A phenylalanine sits on a helix of our target, an alpha/beta hydrolase from Bacillales, with leucines for neighbors and charged residues close by. What should a nanobody offer such a surface?

The target sequence: MVRIVQPKPLYLKGKSKAVLLLHSFTSTNRDVKKLSQFLNEHEFSCYAPIYKGHGMAPEELAFTGITDWWESVEEGYKFLKNKYSEVAVIGISLGGIFALNVGQCLST

The starting nanobody: QVQLVESGGGSVQAGGSLRLSCAASGSLFIMAVAGWYRQAPGKQRELVAAILIDGMSSYADFVKGRFTISRDNAKNTVYLQMNSLKPEDTAVYYCKALVGRLGGGNLIDEYWGQGTQVTVSS

Co-folded model of the target and the binder:
């Protein structure tokens, strides 16, 4: 029997510096798992959301769009900013474009 | 296909300085994060410092402001400036980097250098 295990946001606690880790289009936070482990070894806190519709059946992705995926990014950034003194953002491919947008739109 | 080459190790008197370099070969790759580790004879490998692509960095407590990690993204190189060296800093220093492909791949791969010896005599 094959079943789909729904992926969950990744949160690794460290010290006061945190990193928001943004995965690529059509993927999940698995893209950034090794990165999160490296950063956490060096005592960074890490949060890696999963964009709405990602990591599920292809039909679920098809019913989402960039606004839905951005909401996942916004929530993750605000979560970290409320808890940590410094927040960096690292993204892969599409996640890299979102990371730049966080810098322009959400950082104060 | 990515290779990390450390350089800049050697022998120095206590109180001296050394600058380690870790250069990644190849174009179309970027070190998303890089770090330095060290291992003294008979001891476990320990974390020294790490740096993110944007320059945010972290240091082990024993560094106490003596070392500075930096990077030159145009050269795909990370540096560790080590000042006020003590005999207890004697170790093999290893570079580790997590590397992503620019403009394409979704995978991040882990690479280690071969290590460079640092010896601090009293």
């Amino acid at each position: 029997m094959v079943r789909i295990v729904q992926p969950k946001p990744l949160y690794l606690k460290g010290k006061s510096k945190a990193v928001l880790l943004l995965h690529s289009f059509t993927s999940t936070n698995r893209d950034v798992k090794k990165l999160s482990q490296f950063l956490n070894e060096h005592e960074f806190s890490c949060y890696a959301p999963i964009y709405k519709g990602h990591g599920m059946a292809p039909e679920e992705l098809a019913f989402t769009g960039i606004t839905d995926w951005w909401e996942s990014v916004e929530e993750g950034y605000k979560f970290l900013k409320n808890k940590y003194s410094e927040v960096a953002v690292i993204g892969i491919s599409l996640g890299g474009i979102f990371a730049l947008n966080v810098g322009q739109c959400l950082s104060t | 296909q990515v290779q990390l080459v450390e350089s800049g190790g050697g022998s120095v008197q206590a109180g001296g300085s050394l600058r380690l370099s870790c250069a990644a070969s190849g174009s179309l790759f970027i070190m998303a994060v890089a770090g330095w580790y060290r291992q003294a004879p008979g001891k476990q490998r320990e974390l020294v410092a790490a740096i993110l692509i944007d320059g945010m960095s972290s240091y082990a407590d024993f560094v106490k402001g003596r070392f500075t990690i930096s990077r030159d993204n145009a050269k795909n190189t990370v540096y560790l400036q080590m000042n006020s060296l003590k005999p207890e800093d004697t170790a093999v220093y290893y570079c580790k980097a997590l590397v992503g492909r620019l403009g394409g791949g979704n995978l991040i791969d882990e690479y280690w250098g071969q290590g460079t010896q640092v010896t601090v005599s009293s």

Every structure and every effect on binding here comes from a computer prediction, with nothing measured at the bench. Residues are numbered sequentially along each chain, not by an antibody scheme. Each mutant is built on, and compared with, the best binder so far, our working design.

## Mutant 1: position 97

The starting design has no reliable placement on the target, so its A97, in the binding loop CDR3, has no assignable partners. Can A97→F be regarded as beneficial for engaging the target?

Prediction: No, it is detrimental. The binder still finds no definite position, so contacts cannot explain the cost of the added ring.

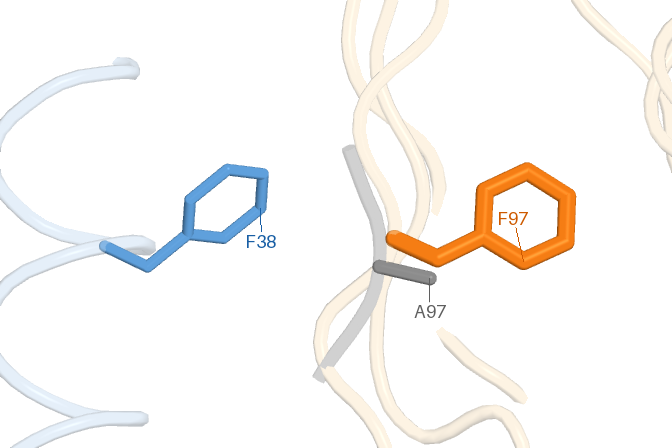
A97→F near target F38, with the old side chain gray, the new one orange and the target blue. Each close-up shows one of several predicted models, with close polar atoms joined by dashes; the description keeps to bonds found in a majority of the models.

## Mutant 2: position 33

Binder V33, in CDR1, likewise has no known partners. Before V33→I goes on an order sheet, does it hurt binding?

Prediction: Yes, modelled binding suffers. Isoleucine adds just one carbon, but with the placement still uncertain, we cannot say why that matters.

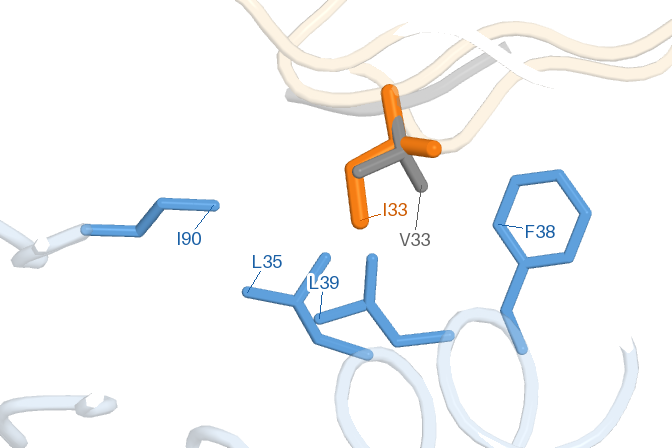
V33→I with target L35, F38, L39 and I90.

## Mutant 3: position 50

Binder A50 lies in CDR2, again without dependable contacts. If you tried A50→Y, what would you anticipate?

Prediction: A decline. The bulky tyrosine leaves the docking unresolved and gives us no structural explanation. The starting sequence remains the working design.

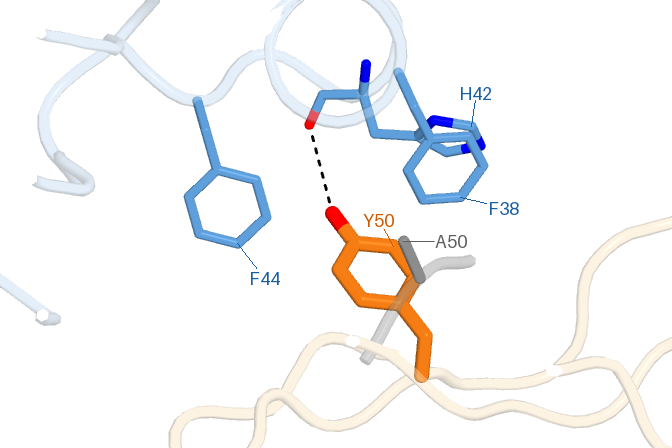
A50→Y with target F38, H42 and F44.

## Mutant 4: position 52

Binder L52, also in CDR2, has no established partners either. Is L52→V better, worse or the same for binding?

Prediction: Far better. The binder now takes a definite position, with V52 against target F44 and I90. A shorter, beta-branched side chain plausibly fits this hydrophobic patch where leucine's reach gets in the way. V52 joins the working design.

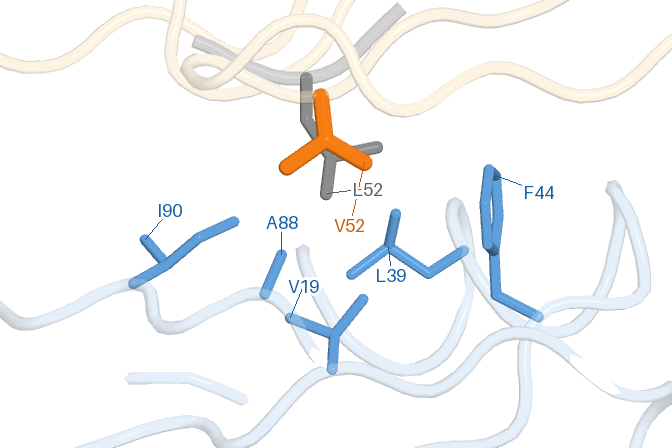
L52→V with target V19, L39, F44, A88 and I90.

## Mutant 5: positions 33 and 109

Binder V33 now rests on target L35, F38 and L39, while D109 in CDR3 grazes target K34. Does binding get worse or better with V33→I/D109→Q?

Prediction: Far worse, most likely. The binder loses its reliable placement. Crowding against the helix is a reasonable suspicion, since isoleucine also fares poorly in mutant 2, but this pair does not separate the two mutations.

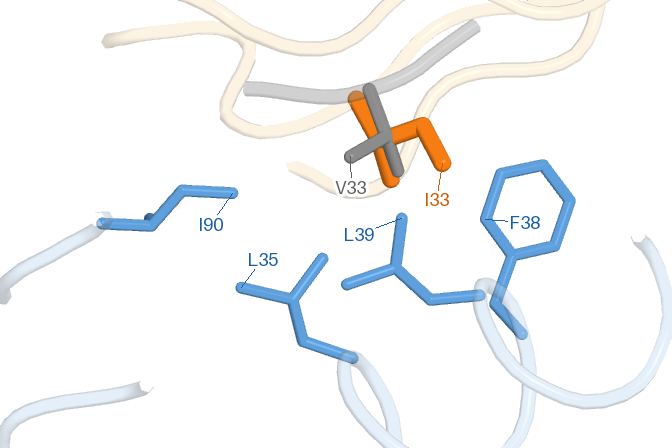
V33→I with target L35, F38, L39 and I90.

## Mutant 6: position 32

Binder A32, in CDR1, only just reaches target L35 and I90. Does A32→V sacrifice binding strength?

Prediction: No, computed strength is preserved. Valine makes fuller contact with both residues, yet that brings no clear advantage, and the working design keeps alanine.

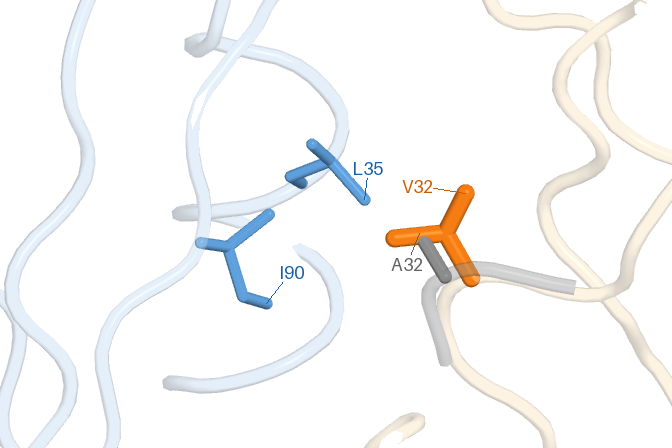
A32→V with target L35 and I90.

## Mutant 7: positions 58 and 100

Binder S58, in CDR2, hydrogen-bonds to the backbone of target H42 and lies against F44. G100, in CDR3, has no lasting partner. Can S58→N/G100→R be regarded as beneficial?

Prediction: Yes, it is beneficial, and both mutations are carried forward. N58 keeps serine's contacts, while R100 leans on target I92. Binder N106 also meets I92, as binder I108 leaves it. Arginine's long aliphatic stem may help cover this hydrophobic residue, though neither mutation can be credited alone.

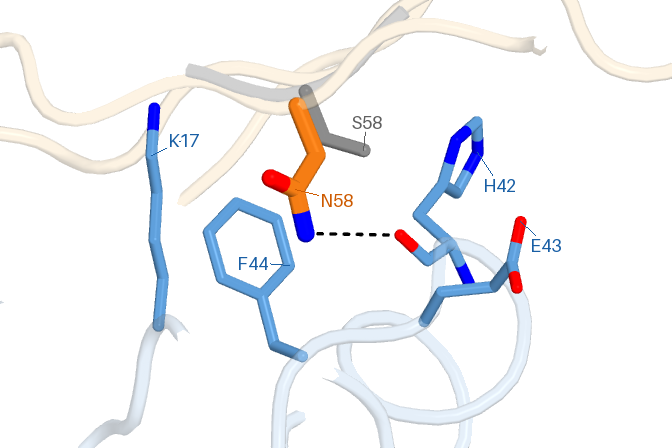
S58→N with target K17, H42, E43 and F44.

## Mutant 8: position 108

Binder I108, in CDR3, hydrogen-bonds through its backbone to target K34 and sits against L35. Before we order I108→M, does it hurt binding?

Prediction: Yes, binding is expected to suffer. Methionine keeps both contacts and reaches target I92. Elsewhere, binder K96 gains a salt bridge to target E41, while binder A50 loses target F38. Perhaps that loss, or methionine's flexibility, outweighs the gains.

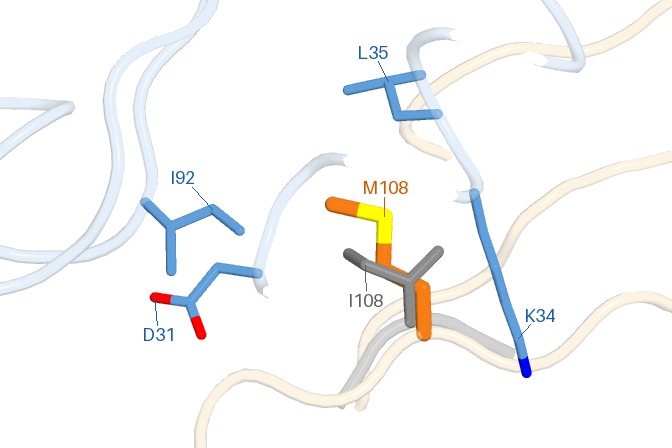
I108→M with target D31, K34, L35 and I92.

## Mutant 9: position 103

Binder G103, in CDR3, makes no consistent contact with the target. What would you anticipate from G103→N?

Prediction: Essentially no change. Asparagine finds no partner either, suggesting that this part of the loop lies outside the interface. Glycine stays.

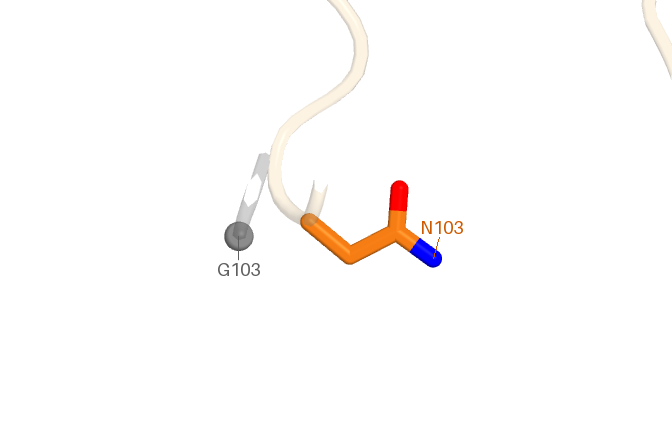
G103→N, with no target residue near enough to draw.

## Mutant 10: position 57

Binder S57, in CDR2, forms a backbone hydrogen bond to target K17. Is S57→A better, worse or the same as the working design?

Prediction: The same. The bond survives, presumably because a main-chain interaction has no need of serine's hydroxyl. The mutation is not kept.

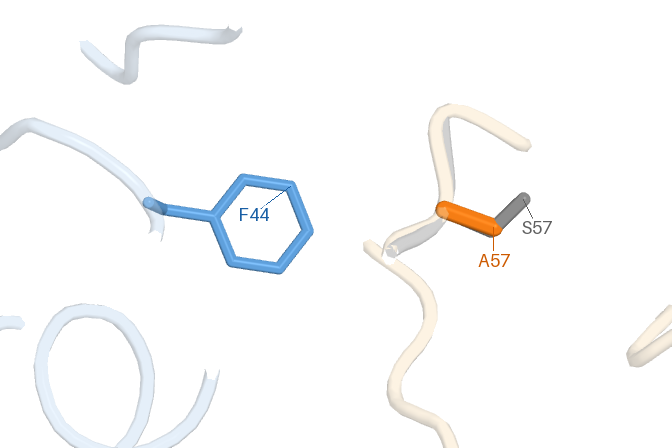
S57→A with target F44.

## Mutant 11: position 109

In the current working design, D109 has no persistent target contact. Does binding get worse or better with D109→N?

Prediction: Most likely neither. Asparagine is equally unengaged, so the negative charge here appears dispensable. The working design is unchanged.

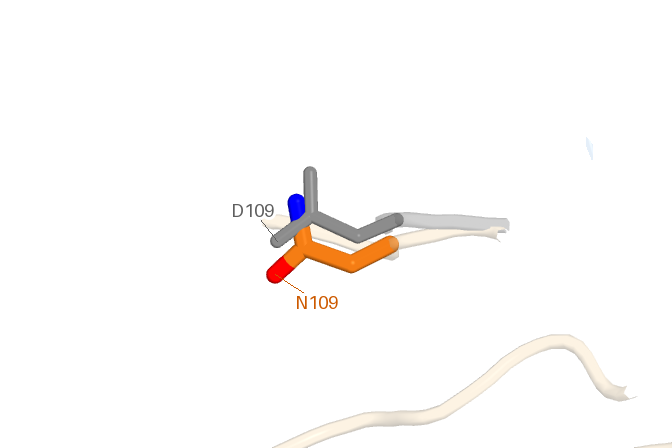
D109→N, with no target residue close enough to show.

## Mutant 12: position 54

Binder D54, in CDR2, brushes target A88. Does D54→Y sacrifice binding strength?

Prediction: Yes, a great deal of predicted strength is lost. Tyrosine settles against target V89, while over in CDR3, binder N106 loses target D31. The ring may disturb how the binder sits, or aspartate may support the shape of its own loop. Evidently a residue can matter while scarcely meeting the target.

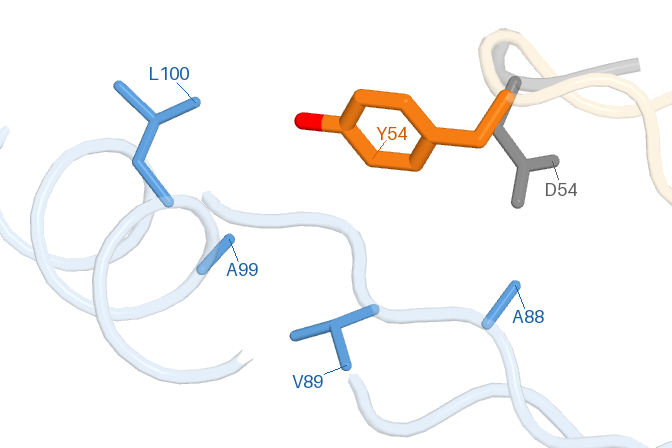
D54→Y with target A88, V89, A99 and L100.

## Mutant 13: position 108

Return to binder I108, with its backbone bond to target K34 and its contact with L35. Can I108→V be regarded as beneficial?

Prediction: No, it is inconsequential. Valine preserves both interactions. Set beside methionine, this suggests that the position suits a beta-branched hydrophobic residue of either size. Isoleucine stays.

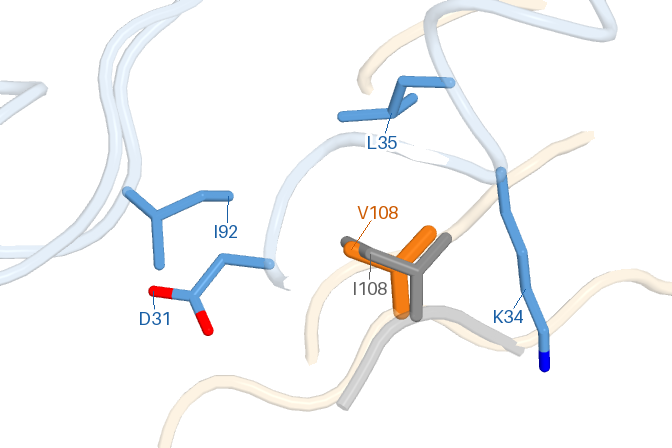
I108→V with target D31, K34, L35 and I92.

## Mutant 14: position 35

Binder G35, in CDR1, makes glancing contact with target F38. Before G35→A goes on the order sheet, does it hurt binding?

Prediction: Yes, computed binding suffers. The new methyl group meets F38, and binder A32 closes on target L35, but binder A50 loses F38 and binder I108 loses L35. The methyl may act as a wedge, lifting other residues off the helix.

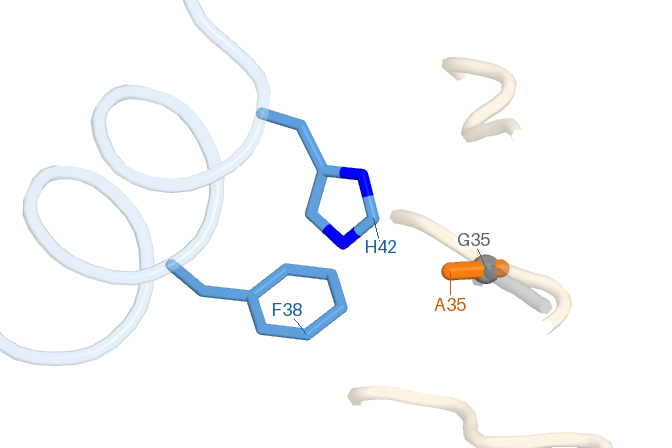
G35→A with target F38 and H42.

## Mutant 15: position 32

Binder A32 still only skims target L35 and I90. If you tried A32→L, what would you expect?

Prediction: An improvement, and L32 enters the working design. Leucine lies against target L35, and binder I108 regains target I92. Valine also reaches L35 without benefit, so the gain may come from how leucine's longer shape seats the neighboring CDR3.

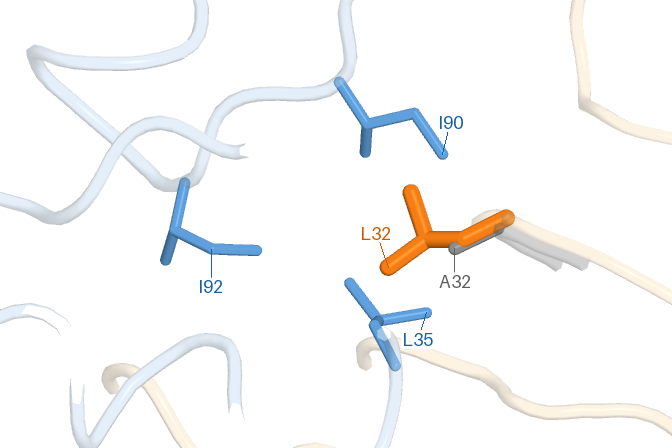
A32→L with target L35, I90 and I92.

## Mutant 16: positions 52 and 58

Binder V52 contacts target F44 and I90. Binder N58 also contacts F44, and hydrogen-bonds to the backbone of target H42 and E43. Is V52→M/N58→D better, worse or the same?

Prediction: Far worse. M52 spreads across target V19, L39, F44, A88 and I90. D58 touches target K17 and F44, but the backbone bonds are gone. Binder L47 also loses target E41, and binder A50 loses target F38.

Aspartate cannot donate hydrogen bonds as asparagine does, and methionine may overfill the patch, as leucine seems to. Either mutation, or both, could be responsible.

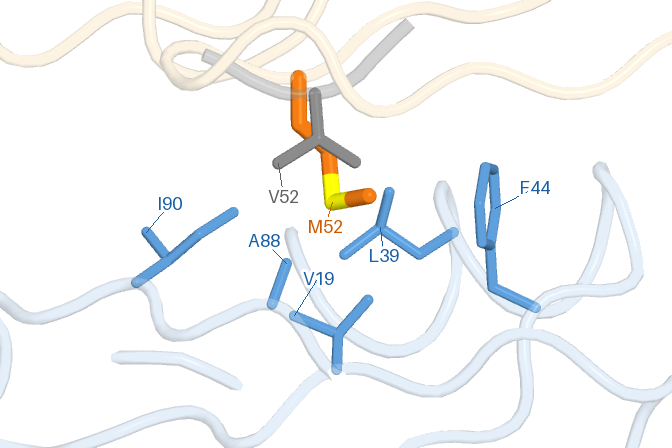
V52→M with target V19, L39, F44, A88 and I90.

## Mutant 17: positions 96 and 106

In CDR3, binder K96 lies against target F38, while binder N106 hydrogen-bonds to target S24 and touches D31 and I92. Does binding get worse or better with K96→N/N106→G?

Prediction: Far worse, most likely. N96 keeps F38 and adds a hydrogen bond to target H42, but G106 holds nothing steadily. The binder shifts, and its V33, L47 and A50 lose target L35, E41 and F38, respectively. Removing an anchor at 106 is a plausible cause, although the mutation at 96 may contribute.

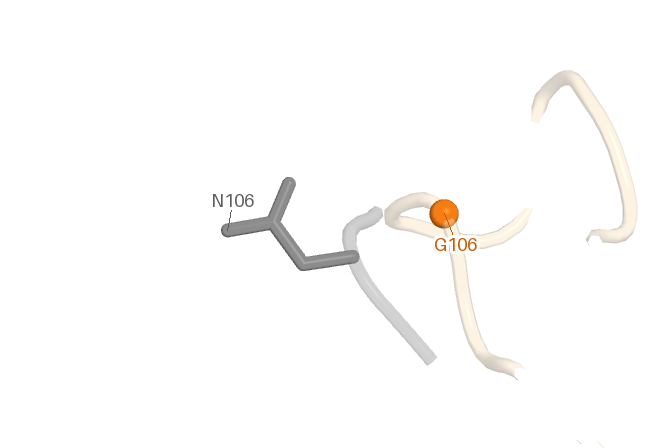
N106→G, with the old binder laid onto the new pose and no target residue near enough to draw.

## What does this target want?

The best design carries A32→L/L52→V/S58→N/G100→R. It is predicted to bind far better than the start, and its interface is modelled with confidence.

Its sequence: QVQLVESGGGSVQAGGSLRLSCAASGSLFIMLVAGWYRQAPGKQRELVAAIVIDGMSNYADFVKGRFTISRDNAKNTVYLQMNSLKPEDTAVYYCKALVRRLGGGNLIDEYWGQGTQVTVSS

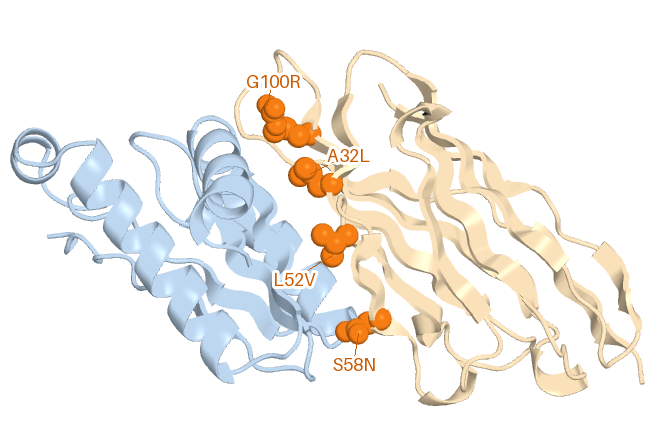
The final complex, with the target pale blue, the binder pale orange and side chains that differ from the start as orange spheres.

The predictions favor closely fitted hydrophobic cover for the target helix around L35 and F38. The binder supplies it with leucines at 32 and 98, valine at 33, alanine at 50 and a beta-branched residue at 108, while K96 adds contact and glycine at 35 appears to leave room for the ring. Against target F44 and I90, a compact valine at binder position 52 gives the clearest single gain.

Around that core, the favored design has polar anchors. Binder N58 bonds to the backbone of target H42 and E43, N106 to target S24, and the backbones at 57 and 108 to target K17 and K34. From the framework, Y37 bonds to target H42 and D61 forms a salt bridge with target K15. Binder R100 helps cover target I92.

The predictions disfavor extra bulk at binder positions 33, 35, 50, 54 and 97, and methionine at 108. They also disfavor the paired mutations that remove the hydrogen bonds of N58 or N106, whereas the substitutions tried alone at 57, 103 and 109 matter little. Above all, they favor side chains that fit without displacing their neighbors, since several mutants gain contacts and still lose predicted binding.